User: What chemical problem does this site pose for a binder?

Model: The target, an SMP-30/gluconolactonase/LRE family protein from Asaia, mixes oily and acidic side chains across helix, strand and loop. A binder must cover greasy surface without stranding charges away from water. The structures, and every gain, loss or tie discussed here, are computed rather than measured.

User: Here are the target and the starting nanobody, each numbered sequentially rather than by an antibody scheme.

Target: MHPALIVVDIANGTQRRILADTIPVMPRRGFLAVLDGRASRYDPDHPTMAQAGANGIGLSADQQTLFWQPLTSRELYSAPTTVLADPKATETEIEFSVKDEGEAGMGDGMATAPDGRLFLTDIERHGILVRAPDGTISVVAHDPRLIAPDGLAYSNNTLYATIGQWSRQPAFHGGVNKEQRPWLLVRIAVPPPAP

Nanobody: DVQLVESGGGSVQAGGSLRLSCAASGRTLDITAMAWFRQAPGKEREFVVAIKLRTGKPSYADSVKGRFTISVDNAKDTVYLQMNSLKPEDTAVYYCAALSPRRYGGGRYNYWGLGTQVTVSS

Predicted complex (target, then binder):
Amino acid sequence: MHPALIVVDIANGTQRRILADTIPVMPRRGFLAVLDGRASRYDPDHPTMAQAGANGIGLSADQQTLFWQPLTSRELYSAPTTVLADPKATETEIEFSVKDEGEAGMGDGMATAPDGRLFLTDIERHGILVRAPDGTISVVAHDPRLIAPDGLAYSNNTLYATIGQWSRQPAFHGGVNKEQRPWLLVRIAVPPPAP
Amino acid sequence: DVQLVESGGGSVQAGGSLRLSCAASGRTLDITAMAWFRQAPGKEREFVVAIKLRTGKPSYADSVKGRFTISVDNAKDTVYLQMNSLKPEDTAVYYCAALSPRRYGGGRYNYWGLGTQVTVSS
């Protein structure tokens, strides 16, 4: 398993692996998740948890910053798009460009508003977070019905979230399937930016 | 955290040599790589060389390959840049940098020195 970011030049189809096997793209060692009120261990051999390393990805509103999270981690990372996209940048130059943005929950969905806010799923806490342009993180939504939100999109002052319920699969509940039909797409009104 | 202090800058004629030093202090046991970057007036900062401390493997920019050599003194937490066959286009402020990720959190921390001036005259 060799997690990386993949940069694709759409015009000519070439691609590069960057940050391969580095801390910002790797699963966190010893990670223990709290899922649906129960502690769950990362198990790289378990099919639903086999997606290790970088997963959630999002662009800043001005497209100058890429954000990403390893799935089995609570850290948010970022880097300038100009460095990541430069085919002449050395691996060390790229590594020096990465910033640890701090803890931002365990999540795999991101969406950006035009005002520069970054919205993040928070699987452990049944919620959606917002990161302000200054880096301050707060809660947009917290509801027990937000069970493993995994997809996130923003449009017209509304967040759309897919509710995948993967934290309720048998692997997380001693072999008992706790998923509840139907699966949901929810709309969440976006509050105004904090002052 | 990590402090980096460069020394050894100065003025030299084209074809000459200089040796830069970068002494690291603070949380040095977590340093995984060290590098030199340079910035000429009116230009963007550019990569010169890096060394991974675990392997000792250097990586040089094409513009300095064969002329510059990076080395490490692990006992003193110091890296050196031997610069030979200097050209006027090597004139820049040279910055030492280090990657020192935190043990927890998986983050990557970039630390930079204040720089040392290198001037190569014709």

Where do they meet?

Model: Binder Ala35, Phe37, Ala97 and Leu99 surround target Phe96. Binder Ala50 rests on target Thr92, and binder Pro101 on target Ile23.

User: What does Ala97Gly/Leu99Phe do in CDR3?

Model: Predicted binding is much weaker, and no reliable complex emerges. Both original residues lie against target Phe96, so shrinking one and enlarging the other may spoil that fit.

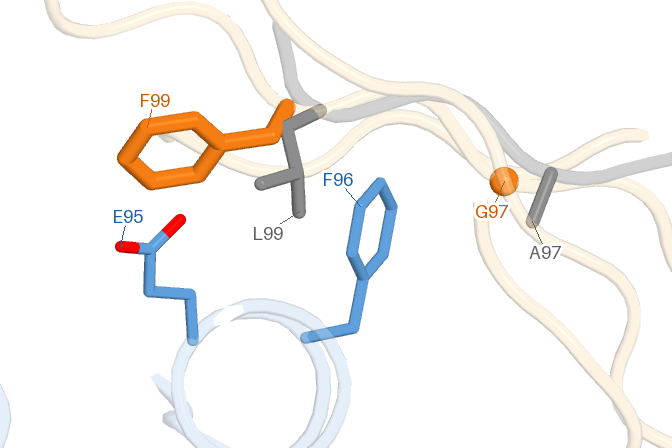
Leu99Phe and Ala97Gly near target Glu95 and Phe96, with old side chains gray, new ones orange and target residues blue. Throughout, dashed lines are the polar contacts of just the one model drawn; the text follows the consensus of the predictions, so the two can differ.

User: And Ala50Asp/Leu99Phe/Arg108Asn/Tyr109Asp?

Model: The predicted effect is strongly negative, leaving the pose uncertain. Leu99 is again replaced, and a charge lands where CDR2's Ala50 meets target Thr92. Added acids may also repel this acidic surface.

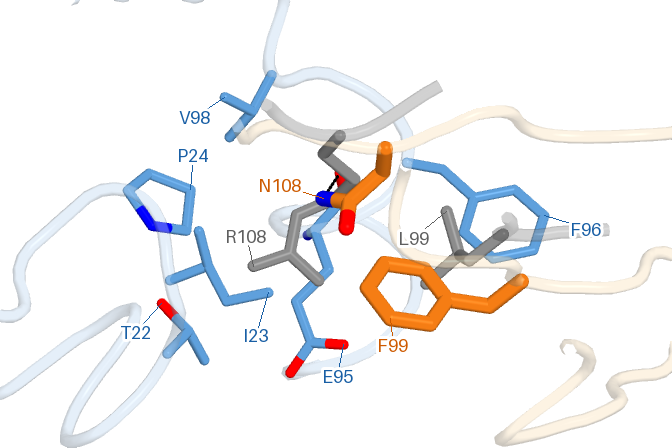
Leu99Phe and Arg108Asn with target Ile23, Pro24, Glu95 and Phe96.

User: How does Gly105Val fare?

Model: Predicted binding is essentially unchanged. This CDR3 position grazes target Arg28 either way and loses only a faint touch on target Glu75. The starting design stays.

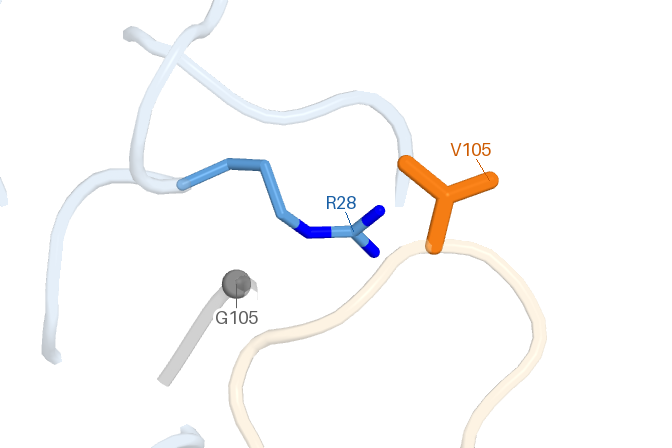
Gly105Val near target Arg28, with the old binder laid onto the new pose.

User: What about Ala98Asp/Gly105Tyr/Gly106Thr/Asn110Tyr, all in CDR3?

Model: Predicted binding is far weaker, with no dependable pose. Asn110 originally hydrogen-bonds to the backbone of target Phe96 and Val98. Tyrosine might crowd that spot, but any of the substitutions could be responsible.

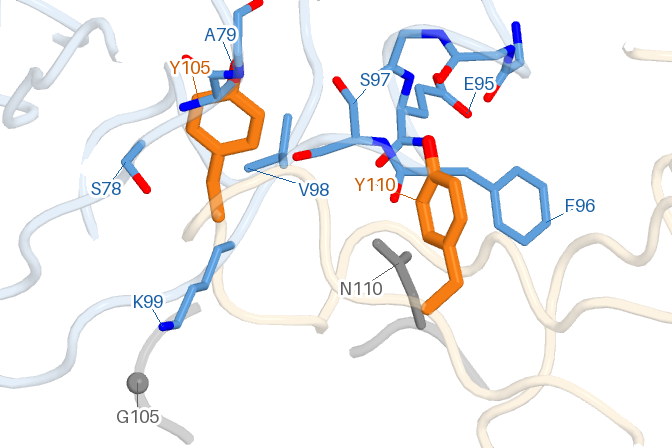
Asn110Tyr and Gly105Tyr laid onto the earlier pose, near target Glu95, Phe96 and Val98.

User: And Leu99Arg alone?

Model: It has a large negative predicted effect, and the binder finds no convincing placement. Leucine covers target Glu95 and Phe96. Arginine could in principle pair with the glutamate, but a compact, oily side chain seems to matter more.

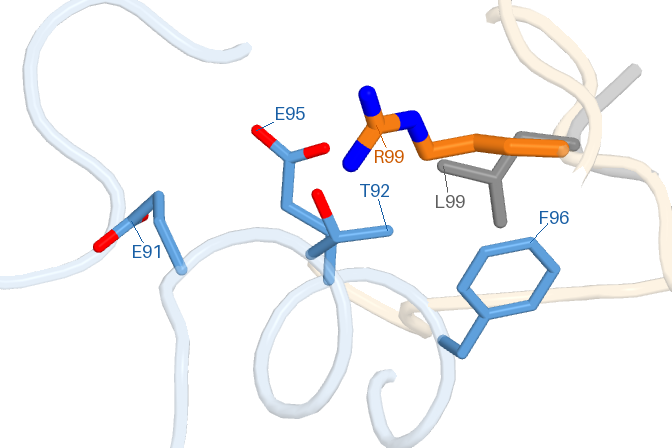
Leu99Arg laid onto the earlier pose, beside target Glu95 and Phe96.

User: What happens with Gly107Arg/Asn110Val?

Model: Predicted binding is stronger, making this the best design so far. Val110 trades asparagine's backbone hydrogen bonds for nonpolar contact with target Phe96, while Arg107 brushes target Ile23, Glu75 and Asp100. Binder Lys52 also gains a salt bridge to target Glu91. Both substitutions carry forward, their contributions unseparated.

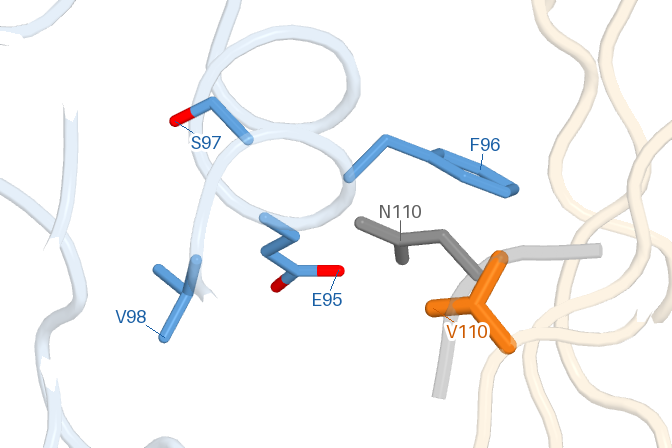
Asn110Val beside target Phe96 and Val98.

User: On that design, what does Ser59Arg do in CDR2?

Model: The predicted effect is negative. Either residue rests on target Thr90, so the extra length finds no new partner, and binder Arg108 loses its salt bridge to target Asp100.

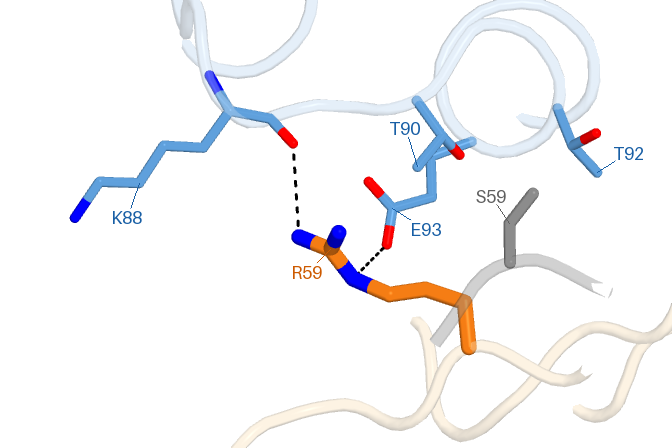
Ser59Arg near target Lys88, Thr90 and Glu93.

User: And Arg103Tyr in CDR3?

Model: The predicted effect is neutral, so it is not kept. Tyrosine settles against target Ile23 where arginine has no steady partner, but binder Arg108's salt bridge again disappears, perhaps offsetting the gain.

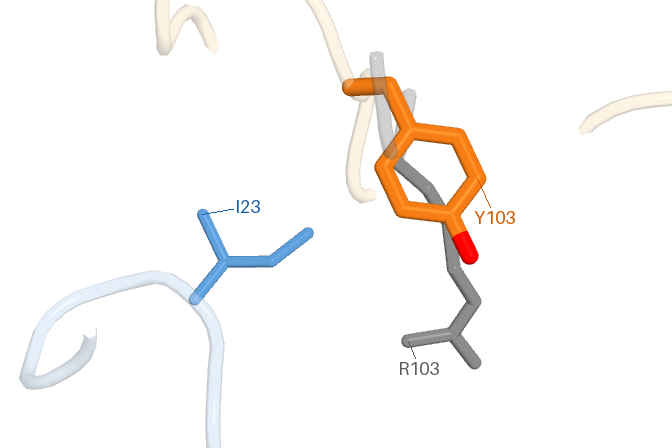
Arg103Tyr beside target Ile23.

User: How about Arg108His?

Model: Predicted binding is much stronger, and this becomes the best design so far. Histidine gives up the salt bridge to target Asp100 but keeps contact with target Pro24 and Val98, adds Tyr77, and still hydrogen-bonds to Glu95's backbone. Binder Leu99, Pro101 and Arg107 gain packing too, suggesting that a shorter residue lets CDR3 sit more snugly.

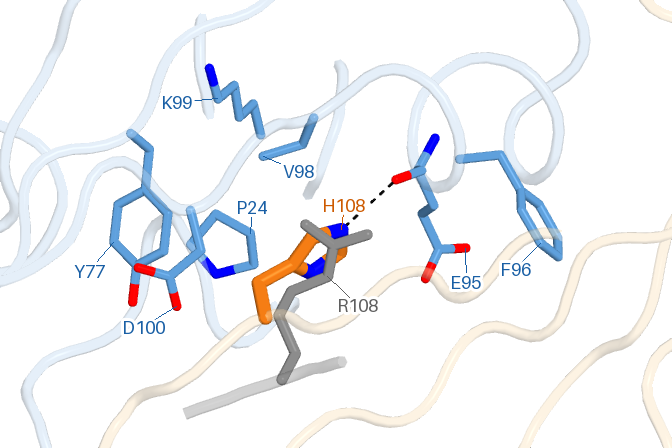
Arg108His among target Pro24, Tyr77, Glu95, Val98 and Asp100.

User: From there, what does Met34Ile/His108Val give?

Model: Predicted binding holds level, so His108 stays. Valine loses the hydrogen bond to target Glu95 but lies against target Ile23 and Pro24, while binder Lys52 pairs with Glu95. CDR1's residue 34 only skims target Phe96 either way. Compactness at 108 may matter more than the ring.

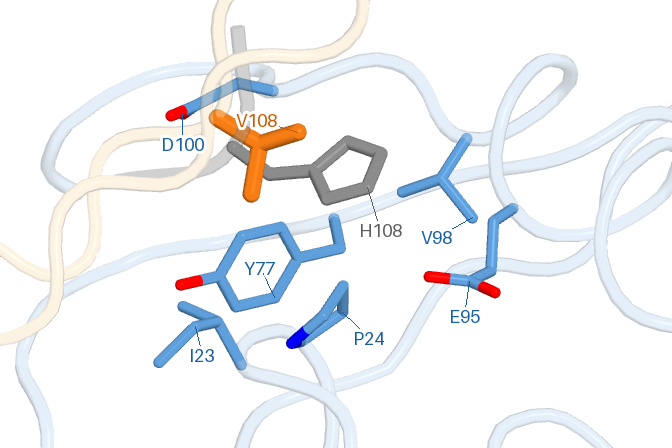
His108Val near target Ile23, Pro24, Tyr77 and Glu95.

User: And Leu29Ser/His108Arg?

Model: Here predicted binding is weaker. Arginine recovers its salt bridge to target Asp100, yet binder Pro101 leaves target Ile23 and binder Gly106 loses its backbone bond to target Tyr77. CDR1's residue 29 has no steady contact, so arginine is the likelier cause.

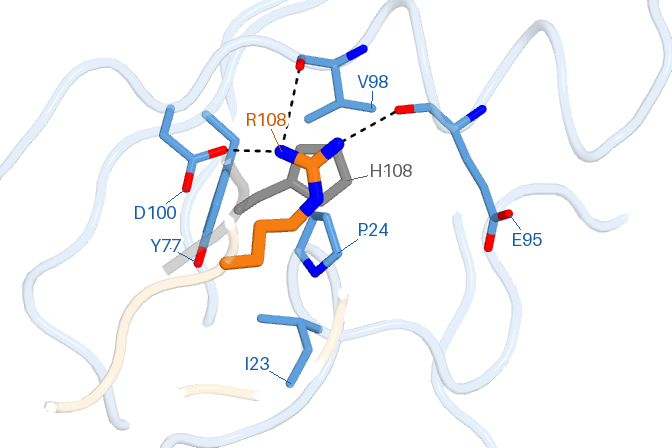
His108Arg near target Pro24, Tyr77 and Asp100.

User: What does Ser59Arg do with His108 present?

Model: Its predicted effect is negative here too. Contact with target Thr90 persists and nothing else is lost, so the contacts leave the drop unexplained.

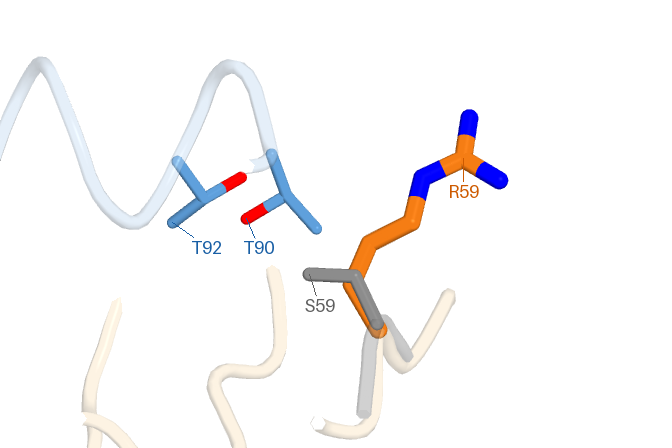
Ser59Arg beside target Thr90 and Thr92.

User: What about Ala98Asn/Arg103Leu/Gly106Ile/Arg107Lys?

Model: Together they make predicted binding weaker. Lys107 preserves the salt bridge to target Glu75, Ile106 reaches target Arg28, and Leu103 removes a positive charge near target Arg29. However, binder His108 loses target Tyr77, and no single cause stands out.

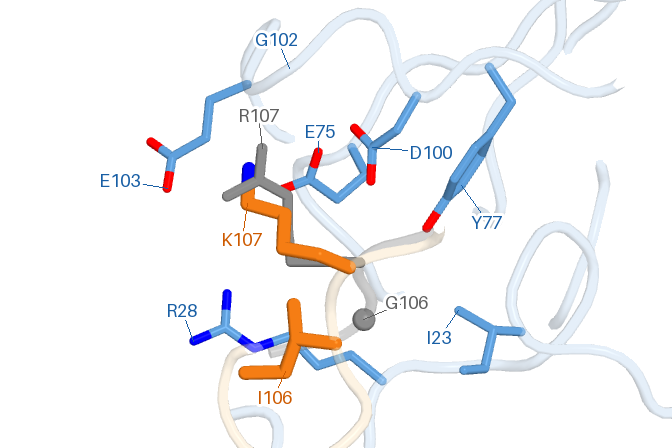
Arg107Lys and Gly106Ile near target Arg28, Glu75 and Tyr77.

User: And Ala97Gly/Arg103Leu/Gly106Lys/Arg107Gln?

Model: The predicted effect is negative. Gly97 scarcely reaches target Phe96, Lys106 loses the backbone bond to target Tyr77, and uncharged Gln107 cannot form the salt bridge to target Glu75. New contact between binder Trp112 and Phe96 apparently does not compensate.

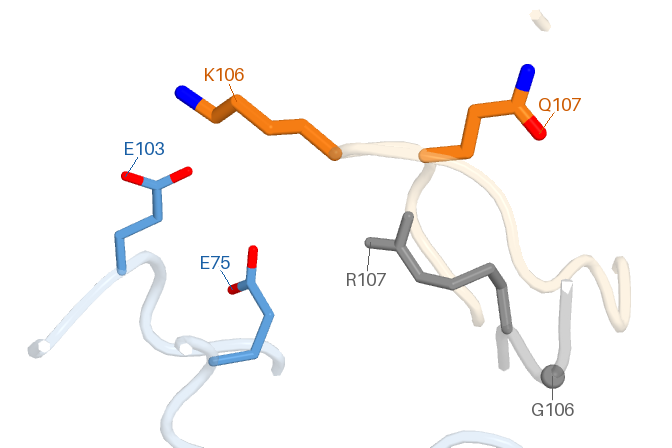
Arg107Gln and Gly106Lys with target Glu75 and Glu103, the old binder laid onto the new pose.

User: How does Ala33Met/Gly106Asn compare?

Model: Predicted binding is about the same, so neither is kept. CDR1's Met33 extends from target Phe96 to Thr92 and Glu95, and Asn106 hydrogen-bonds to the backbone of target Met26 and Pro27. The cost of fitting larger side chains may cancel these extra contacts.

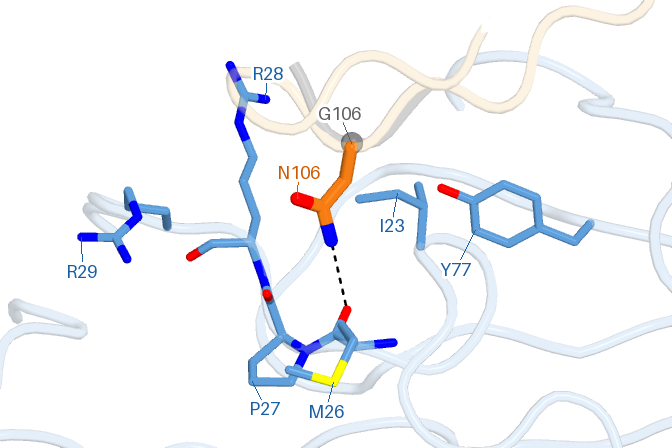
Gly106Asn near target Ile23, Met26, Pro27 and Arg28.

User: What does Ala97Val/Val110Asp do?

Model: Predicted binding is far weaker, without a trustworthy pose. Both positions press on target Phe96. Valine may overfill alanine's space, and aspartate would shed water to face an aromatic ring that cannot balance its charge.

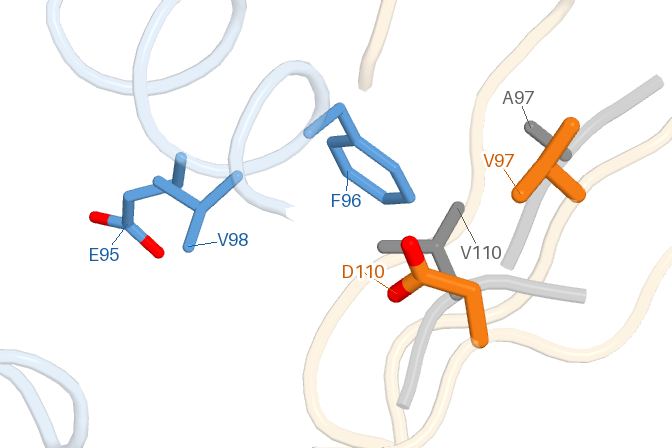
Val110Asp and Ala97Val around target Phe96.

User: And Ala98Val/Tyr104Thr?

Model: The pair's predicted effect is negative. Residue 98 remains marginal to target Phe96, while threonine loses tyrosine's contact with target Arg29. Neighbouring binder residues lose contacts with target Glu75 and Tyr77, hinting that CDR3 shifts.

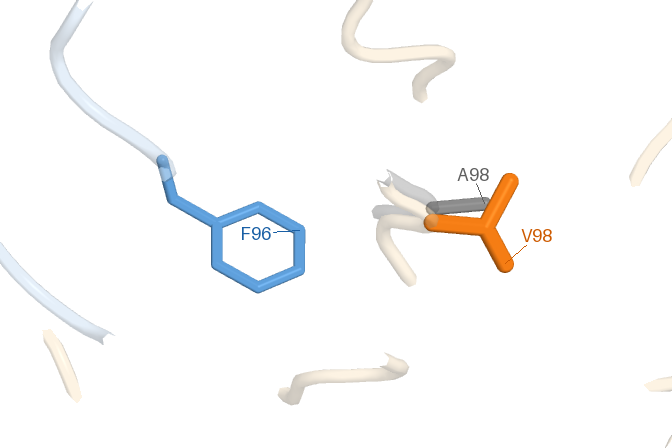
Ala98Val near target Phe96.

User: What about Thr32Lys/Lys52Glu/Arg103Tyr/Tyr109Ser?

Model: Predicted binding is stronger, and all four carry forward. CDR1's Lys32 forms a salt bridge with target Glu95, where threonine has no steady contact. Tyr103 removes the like charge near target Arg29, Glu52 just grazes target Thr92, and Ser109 has no stable partner. Binder Arg107 shifts from target Glu75 to Asp100, and His108 trades target Tyr77 for a hydrogen bond to Val98's backbone. The new salt bridge plausibly helps, but it is not tested alone.

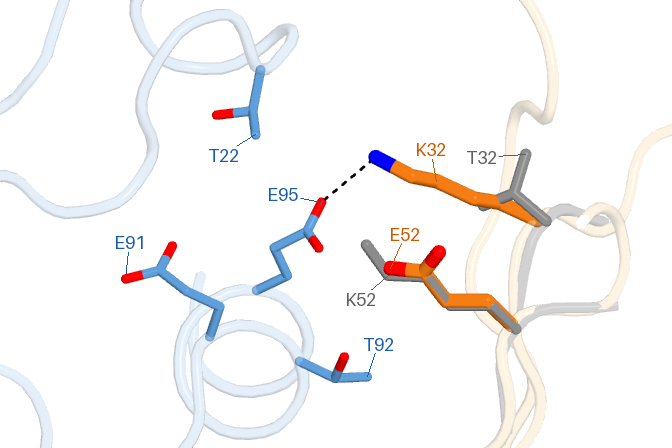
Lys52Glu and Thr32Lys near target Glu91, Thr92 and Glu95.

User: Which design is best overall?

Model: The one carrying Thr32Lys/Lys52Glu/Arg103Tyr/Gly107Arg/Arg108His/Tyr109Ser/Asn110Val. Its predicted binding is much stronger than the starting design's, and its interface is modelled with confidence.

Sequence: DVQLVESGGGSVQAGGSLRLSCAASGRTLDIKAMAWFRQAPGKEREFVVAIELRTGKPSYADSVKGRFTISVDNAKDTVYLQMNSLKPEDTAVYYCAALSPRYYGGRHSVYWGLGTQVTVSS

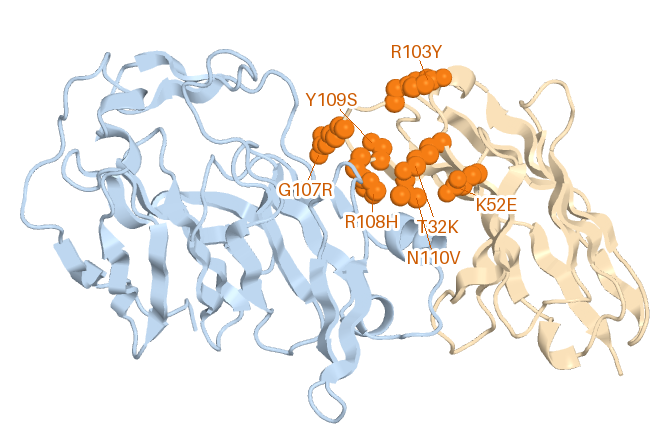
The final complex, with the target pale blue, the binder pale orange and side chains that differ from the start as orange spheres.

User: So what does this target want from a binder?

Model: The predictions favor a nonpolar pocket around target Phe96, built from binder Ala33, Ala35, Phe37, Ala97, Leu99 and Val110. At binder position 108 they favor a compact residue against target Ile23 and Pro24, with histidine also bonding to the target backbone. Positive charges fit at the rim, where binder Lys32 meets target Glu95 and binder Arg107 meets target Asp100, though neither is tested alone.

They disfavor arginine at binder positions 59, 99 and 108, the last despite its salt bridge. Variants that resize Ala97 or Leu99, or put aspartate at 50, 98 or 110, also fare worse, although those substitutions come in groups. Close fit around target Phe96 appears to matter more than simply adding contacts.